User: The target is bacterial large ribosomal subunit protein uL24: MKIKKGDTVHILSGKDRGKQGRVIEARPKDKRVVVENLNMIKRHTRPRPMSSPSRMGQQQLQPGGVIEKAAPIQLSNVMLVCPVCNRPTRVGIEVRDVKSGESSRRVRVCKRDDCREAIDK
The starting design is a 79-residue minibinder: GLEEVLEKFKSKDAFLDLFIDFALEKLPEKDRYDAIISALNEFDPEDDDEFDPEKALSFFKENVPDYIDDFIEFFEERQ

The two are predicted to dock like this:
């Protein structure tokens, strides 16, 4: 999976189309990512019993509410924003064998013709 | 023509590289990201990187018919 936690991504479709955000969770099995403050959904929480009831009926339950949670976004609907050229880009993999005594390393690179810089430094 | 240009691509990956640069640089915002999404879905190289020019011709006619000449020009500038 070419997108990792901490990357900035540009959203290609849906209600957040054209927005950018930081990846807070990558899900390689589902090919999805969770992006901070984007693709927000509302959840209705259940009332919860209170641990220390002092009066019946008034303090036995914490009231339910509505919270917002960032839902996963399909990888096909995001593009990585290159930290060098600051534009949405395709990510390539370059195999580097640069250090003495170590195996080759896979490094993410920007595939735009006018950049081609390493994304992972 | 478009058909001649499309026959020059060696892989889905090579096609996507050029098409996505084209869409980002030349397409208006209203069409840009829909075109990119459609191309990424149609030409996914993960399991099969073999490029089919006839499929790509149909993709252009269905998804970006107004930009065919612009794509040909974009390709030729990079030869």
């Amino acid at each position: 999976m070419k997108i990792k936690k901490g990357d900035t991504v540009h959203i290609l479709s849906g209600k957040d189309r054209g927005k950018q955000g930081r990846v807070i969770e990558a899900r390689p099995k589902d090919k999805r990512v969770v992006v901070e403050n984007l693709n927000m959904i509302k959840r209705h929480t259940r009332p919860r019993p209170m641990s220390s009831p002092s009066r019946m009926g008034q303090q036995q339950l914490q009231p339910g509410g509505v919270i917002e949670k960032a839902a996963p976004i399909q990888l096909s609907n995001v593009m990585l924003v290159c930290p060098v050229c600051n534009r949405p880009t395709r990510v390539g993999i370059e195999v580097r064998d640069v250090k003495s005594g170590e195996s080759s390393r896979r490094v993410r690179v920007c595939k735009r013709d006018d950049c081609r810089e390493a994304i992972d430094k | 023509g478009l058909e001649e240009v499309l026959e020059k691509f060696k892989s889905k990956d090579a096609f996507l590289d050029l098409f996505i640069d084209f869409a980002l640089e030349k397409l208006p915002e209203k069409d840009r990201y829909d075109a990119i999404i459609s191309a990424l879905n149609e030409f996914d190289p993960e399991d099969d990187d073999e490029f089919d020019p006839e499929k790509a011709l149909s993709f252009f006619k269905e998804n970006v018919p107004d930009y065919i000449d612009d794509f040909i020009e974009f390709f030729e500038e990079r030869q």
Where do they meet?

Advisor: The binder's helix 2 faces target P88, R90, K111 and R112, while helix 3 faces target H10, L12, S13, R17 and M79. All structures and binding effects here are computed, not measured.

User: What do I20→K and L24→P do together in helix 2?

Advisor: They bring a large predicted loss. I20 lies against target R90, and L24 against P88 and R112, but the mutant cannot be placed reliably. Lysine may repel the arginines, and proline may disrupt the helix.

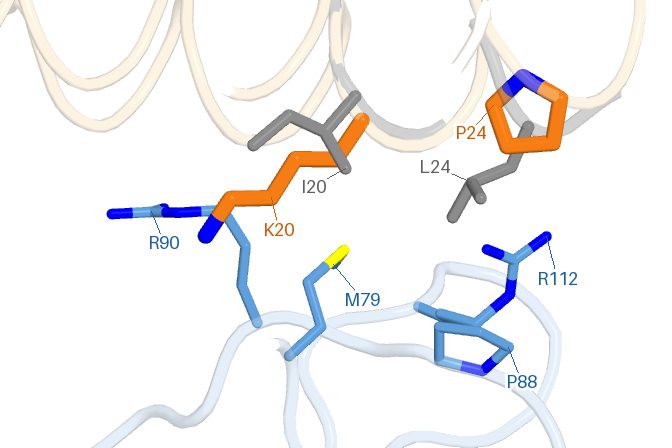
I20→K and L24→P near target P88, R90 and R112, with old side chains gray, new ones orange and target residues blue. Here and below, any dashes link polar atoms that lie close in one sampled model; the description keeps to bonds found in a majority of the models.

User: And D17→E, in the same helix?

Advisor: That is a predicted loss. D17 forms salt bridges with target R90 and K111, whereas the mutant's placement is uncertain. Glutamate keeps the charge, so length or shape probably matters.

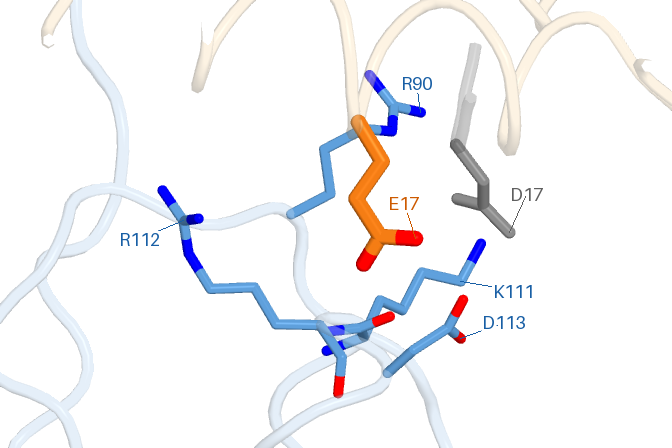
D17→E near target R90 and K111.

User: What about D13→Y in helix 2 with Y33→F in helix 3?

Advisor: The predicted loss is large, and no dependable binding arrangement emerges. The mutations remove the charge that pairs with target R90 and K111 and the hydroxyl that hydrogen-bonds to target H10. Either could be responsible.

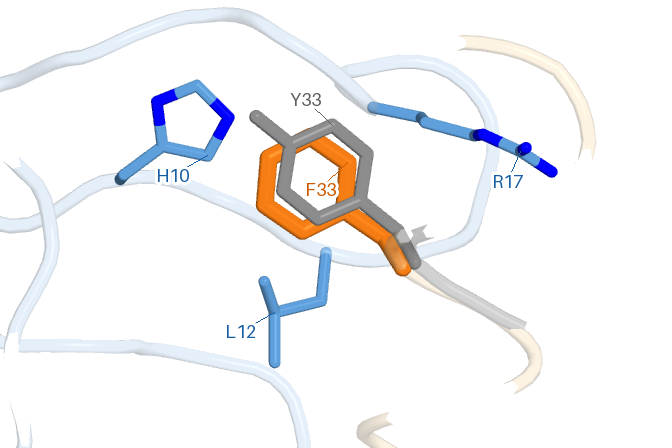
Y33→F near target H10, L12 and R17.

User: How does D34→W fare in helix 3?

Advisor: It gives a predicted loss. Tryptophan cannot replace D34's salt bridge with target R17, which may be why the mutant has no clear placement.

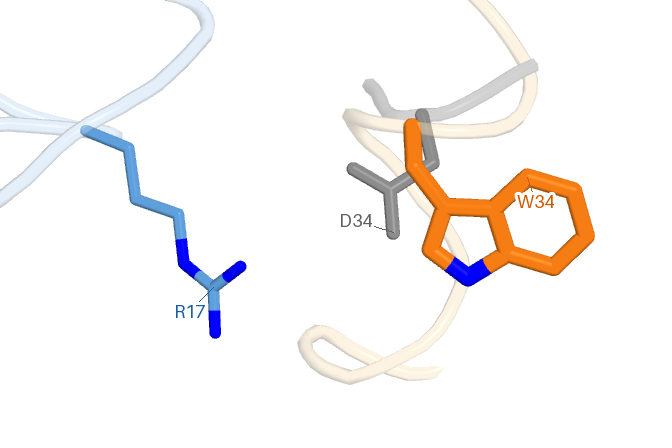
D34→W beside target R17.

User: And D31→E, in a loop?

Advisor: The prediction is essentially unchanged. Neither residue touches the target consistently, although D17 loses its packing against target K111, and I36 against M79. The starting design remains the running best.

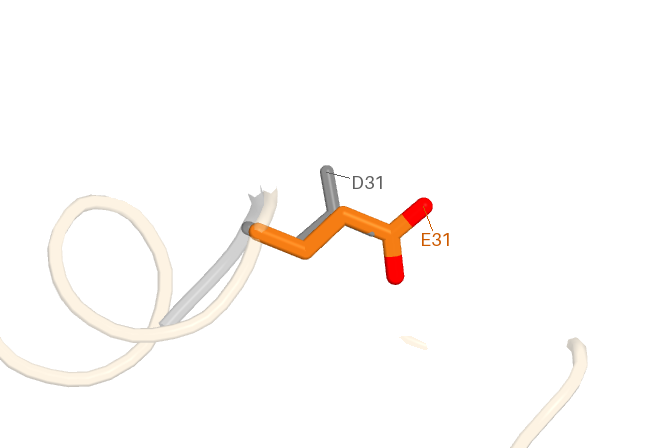
D31→E, with no target residue close enough to show.

User: What happens with D17→L?

Advisor: A large predicted gain makes this the running best. Leucine trades the salt bridges for packing against target T89, R90, K111 and R112. Arginine and lysine have long hydrocarbon stems, which probably suit a nonpolar neighbor. The binder also shifts: I20 moves from target R90 to M79, D21 gains a salt bridge with R87, and E25 loses its bridge with R112.

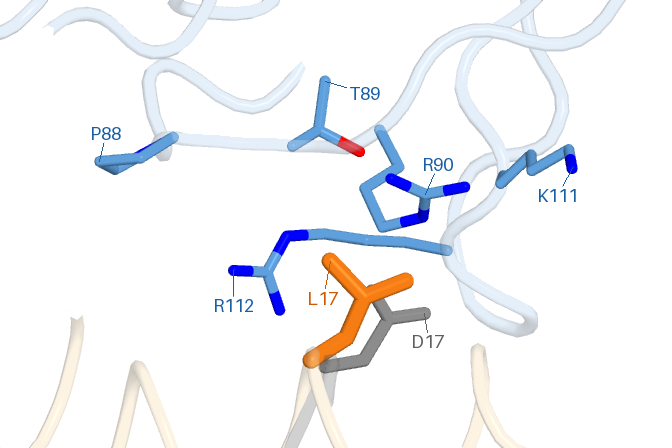
D17→L among target T89, R90, K111 and R112.

User: From there, what about L17→N with Y33→F?

Advisor: The pair produces a large predicted loss. N17 hydrogen-bonds to target R90 and the K111 backbone, but leucine's packing is gone. F33 rests against target H10 without the hydrogen bond. The new polar contacts apparently cannot compensate.

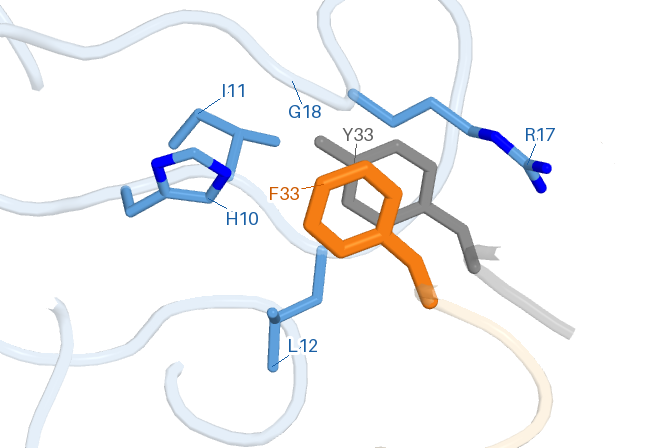
Y33→F near target H10, L12 and G18.

User: And L17→M with L24→R?

Advisor: The outcome is a large predicted loss, with no trustworthy placement. Methionine is more flexible than the leucine lying against target T89 through R112, while arginine replaces a nonpolar contact with target P88 and adds positive charge near a basic patch. Their effects cannot be separated.

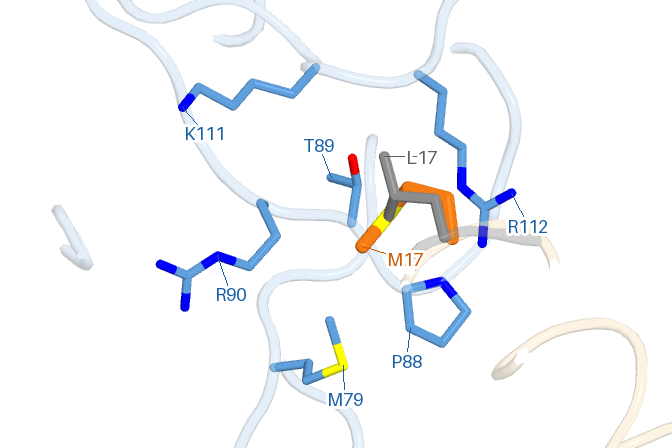
L17→M near target T89, R90, K111 and R112.

User: What does I37→Y do in helix 3?

Advisor: It causes a large predicted loss. Isoleucine sits against target L12, whereas tyrosine only grazes S76 and N77. The long ring seems unable to keep that hydrophobic contact.

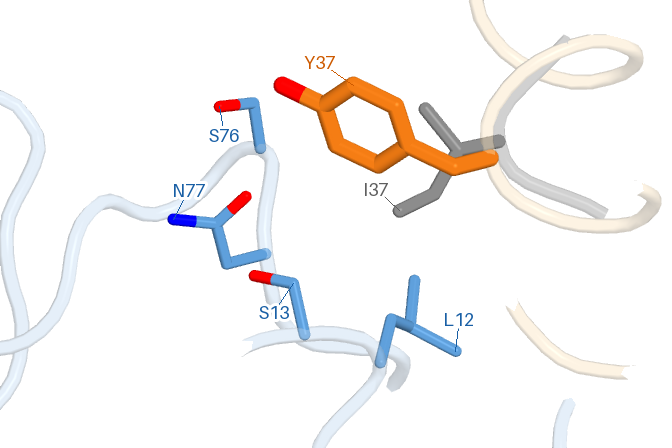
I37→Y near target L12, S76 and N77.

User: And D13→W?

Advisor: A large loss is predicted. D13 both nestles against and forms salt bridges with target R90 and K111, and the mutant's position is unresolved. This spot likely prefers a small acid to a bulky ring.

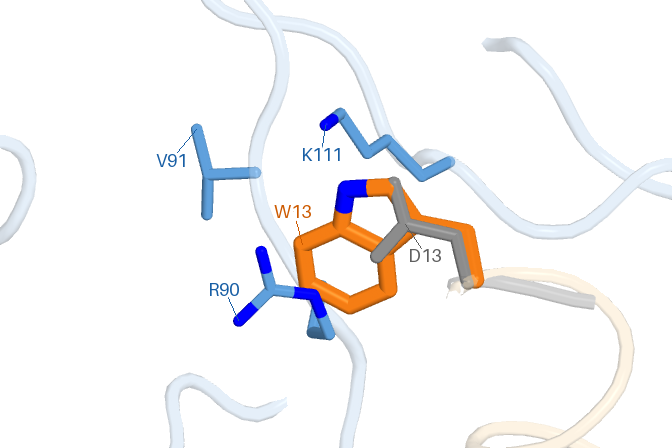
D13→W near target R90 and K111.

User: How about L17→Y?

Advisor: This one is a predicted loss. Tyrosine touches the same target residues as leucine and adds a hydrogen bond to the R90 backbone. However, binder D13 loses its salt bridge with target R90, and binder P45 its packing there, so the ring may disturb its neighbors.

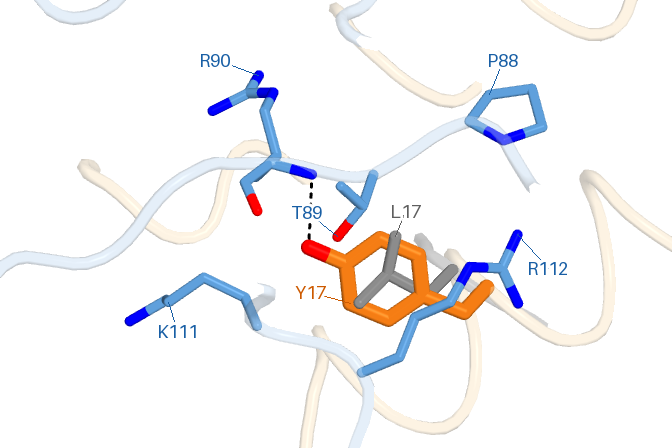
L17→Y among target T89, R90, K111 and R112.

User: What about L27→I in a loop with E42→A in helix 3?

Advisor: Together they yield a predicted gain and become the running best. Neither position holds a lasting target contact before or after, so the contacts do not explain it.

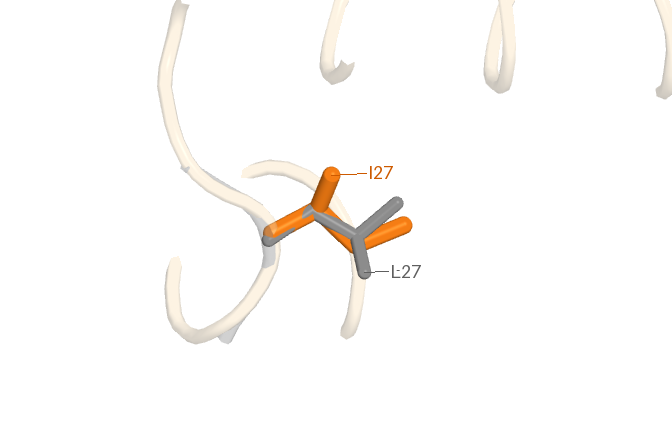
L27→I, with no target residue close enough to show.

User: And L16→W in helix 2 with Y33→F?

Advisor: The result is a large predicted loss. W16 keeps leucine's contact with target R90 and reaches M79, but F33 loses both hydrogen bonding and packing with target H10. Binder E29 also loses a salt bridge with target R17. Every mutant carrying Y33→F fares poorly, which suggests the hydroxyl matters, though that mutation never appears alone.

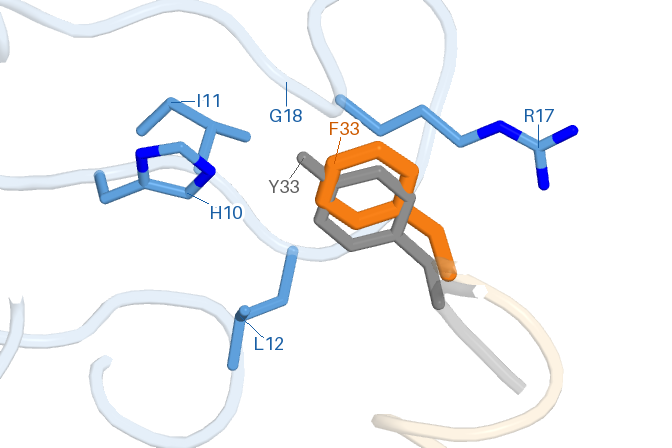
Y33→F near target H10, L12, R17 and G18.

User: What comes of L17→Y with I37→F?

Advisor: They lead to a large predicted loss. Y17 hydrogen-bonds to the target's R90 backbone and keeps the R112 contact, but gives up packing with T89 and K111. F37 retains target L12 and adds S13 and N77, while binder D13 loses its salt bridge with K111. Since L17→Y is unfavorable alone, phenylalanine's share is unclear.

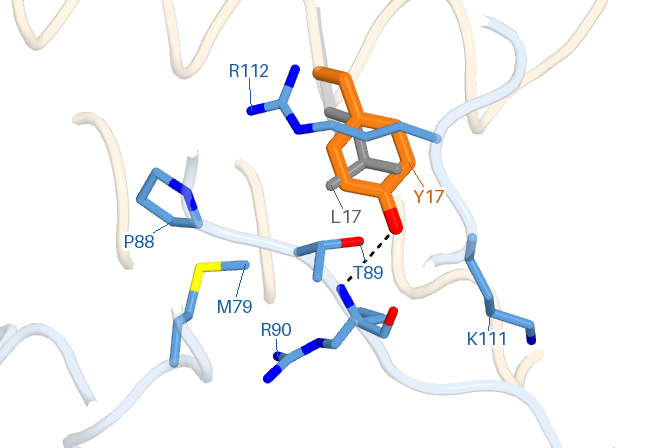
L17→Y near target T89, R90, K111 and R112.

User: And L16→F with I37→H?

Advisor: This pair is a predicted gain and becomes the running best. F16 extends leucine's packing from target R90 to M79. H37 stays against target L12, as isoleucine does, and also hydrogen-bonds to its backbone. Elsewhere, binder I36 meets L12, and the binder's F43 backbone hydrogen-bonds to R90. Both mutations plausibly improve the fit, but neither can be credited individually.

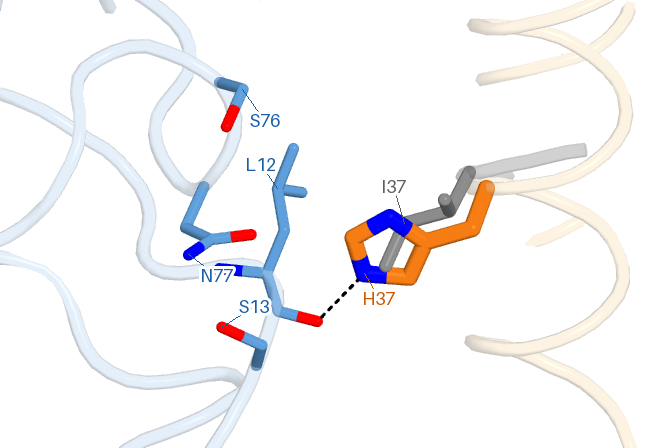
I37→H near target L12 and S13.

User: What about D21→G in helix 2 with E29→R in a loop?

Advisor: The predicted loss is large. Glycine removes D21's salt bridge with target R112 and may loosen the helix. Where E29 only brushes target R17, arginine hydrogen-bonds to its backbone but brings like charges together. Either mutation could hurt.

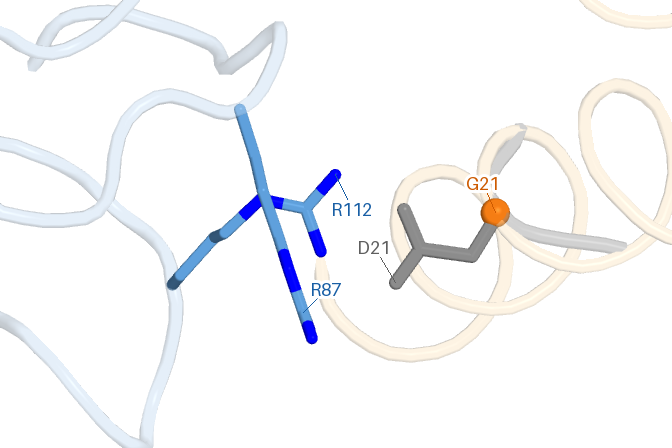
D21→G near target R87 and R112.

User: And I20→W with E29→Q?

Advisor: They amount to a large predicted loss. W20 spreads beyond isoleucine's partner, target M79, to H10, L12 and P88, while Q29 loses the faint contact with target R17. Binder L24 leaves P88, I36 leaves L12, and H37 loses its hydrogen bond. Tryptophan may be crowding them out, though it is not tested alone.

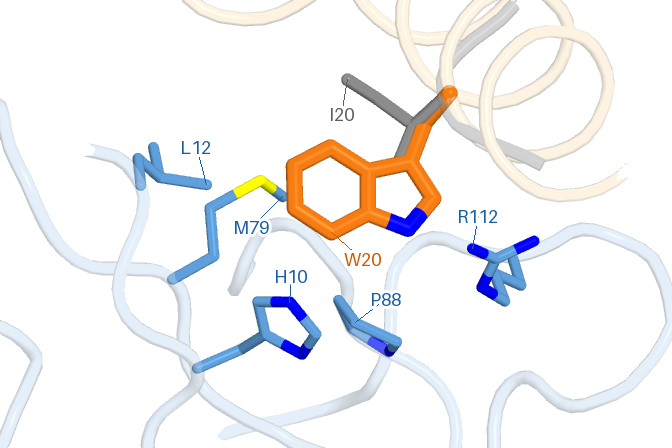
I20→W among target H10, L12, M79 and P88.

User: Which design is best overall?

Advisor: The one carrying L16→F, D17→L, L27→I, I37→H and E42→A, a large predicted gain over the start with a confidently modelled interface: GLEEVLEKFKSKDAFFLLFIDFALEKIPEKDRYDAIHSALNAFDPEDDDEFDPEKALSFFKENVPDYIDDFIEFFEERQ

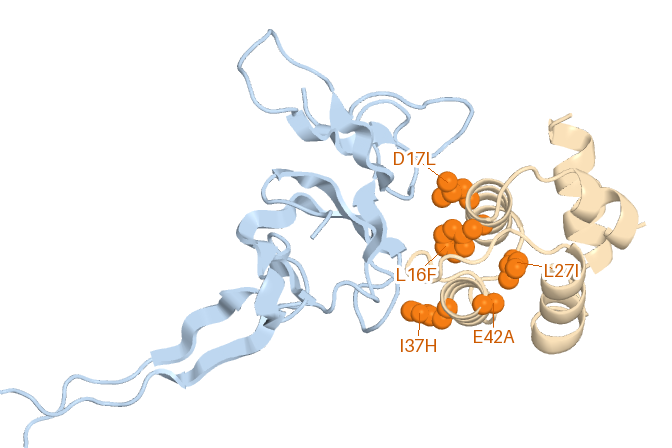
The final complex, with the target pale blue, the binder pale orange and the mutated side chains as orange spheres.

User: So what does this target want from a binder?

Advisor: The predictions favor nonpolar packing flanked by acids on helix 2. The clearest preference is leucine at binder position 17, against target T89, K111 and R112. F16 and I20 cover target M79, and L24 meets P88. On either side, D13 pairs with target R90 and K111, and D21 with R112.

On helix 3, they favor Y33 hydrogen-bonding to target H10, with I36 and H37 against target L12. The support for H37 is shared with F16.

They disfavor tyrosine at binder position 17 or 37 and tryptophan at 13 or 34. Combined mutants also caution against proline or glycine in helix 2, added positive charge, tryptophan at 20 and removing Y33's hydroxyl. Extra contacts are no guarantee of a predicted gain, especially when neighboring residues lose theirs.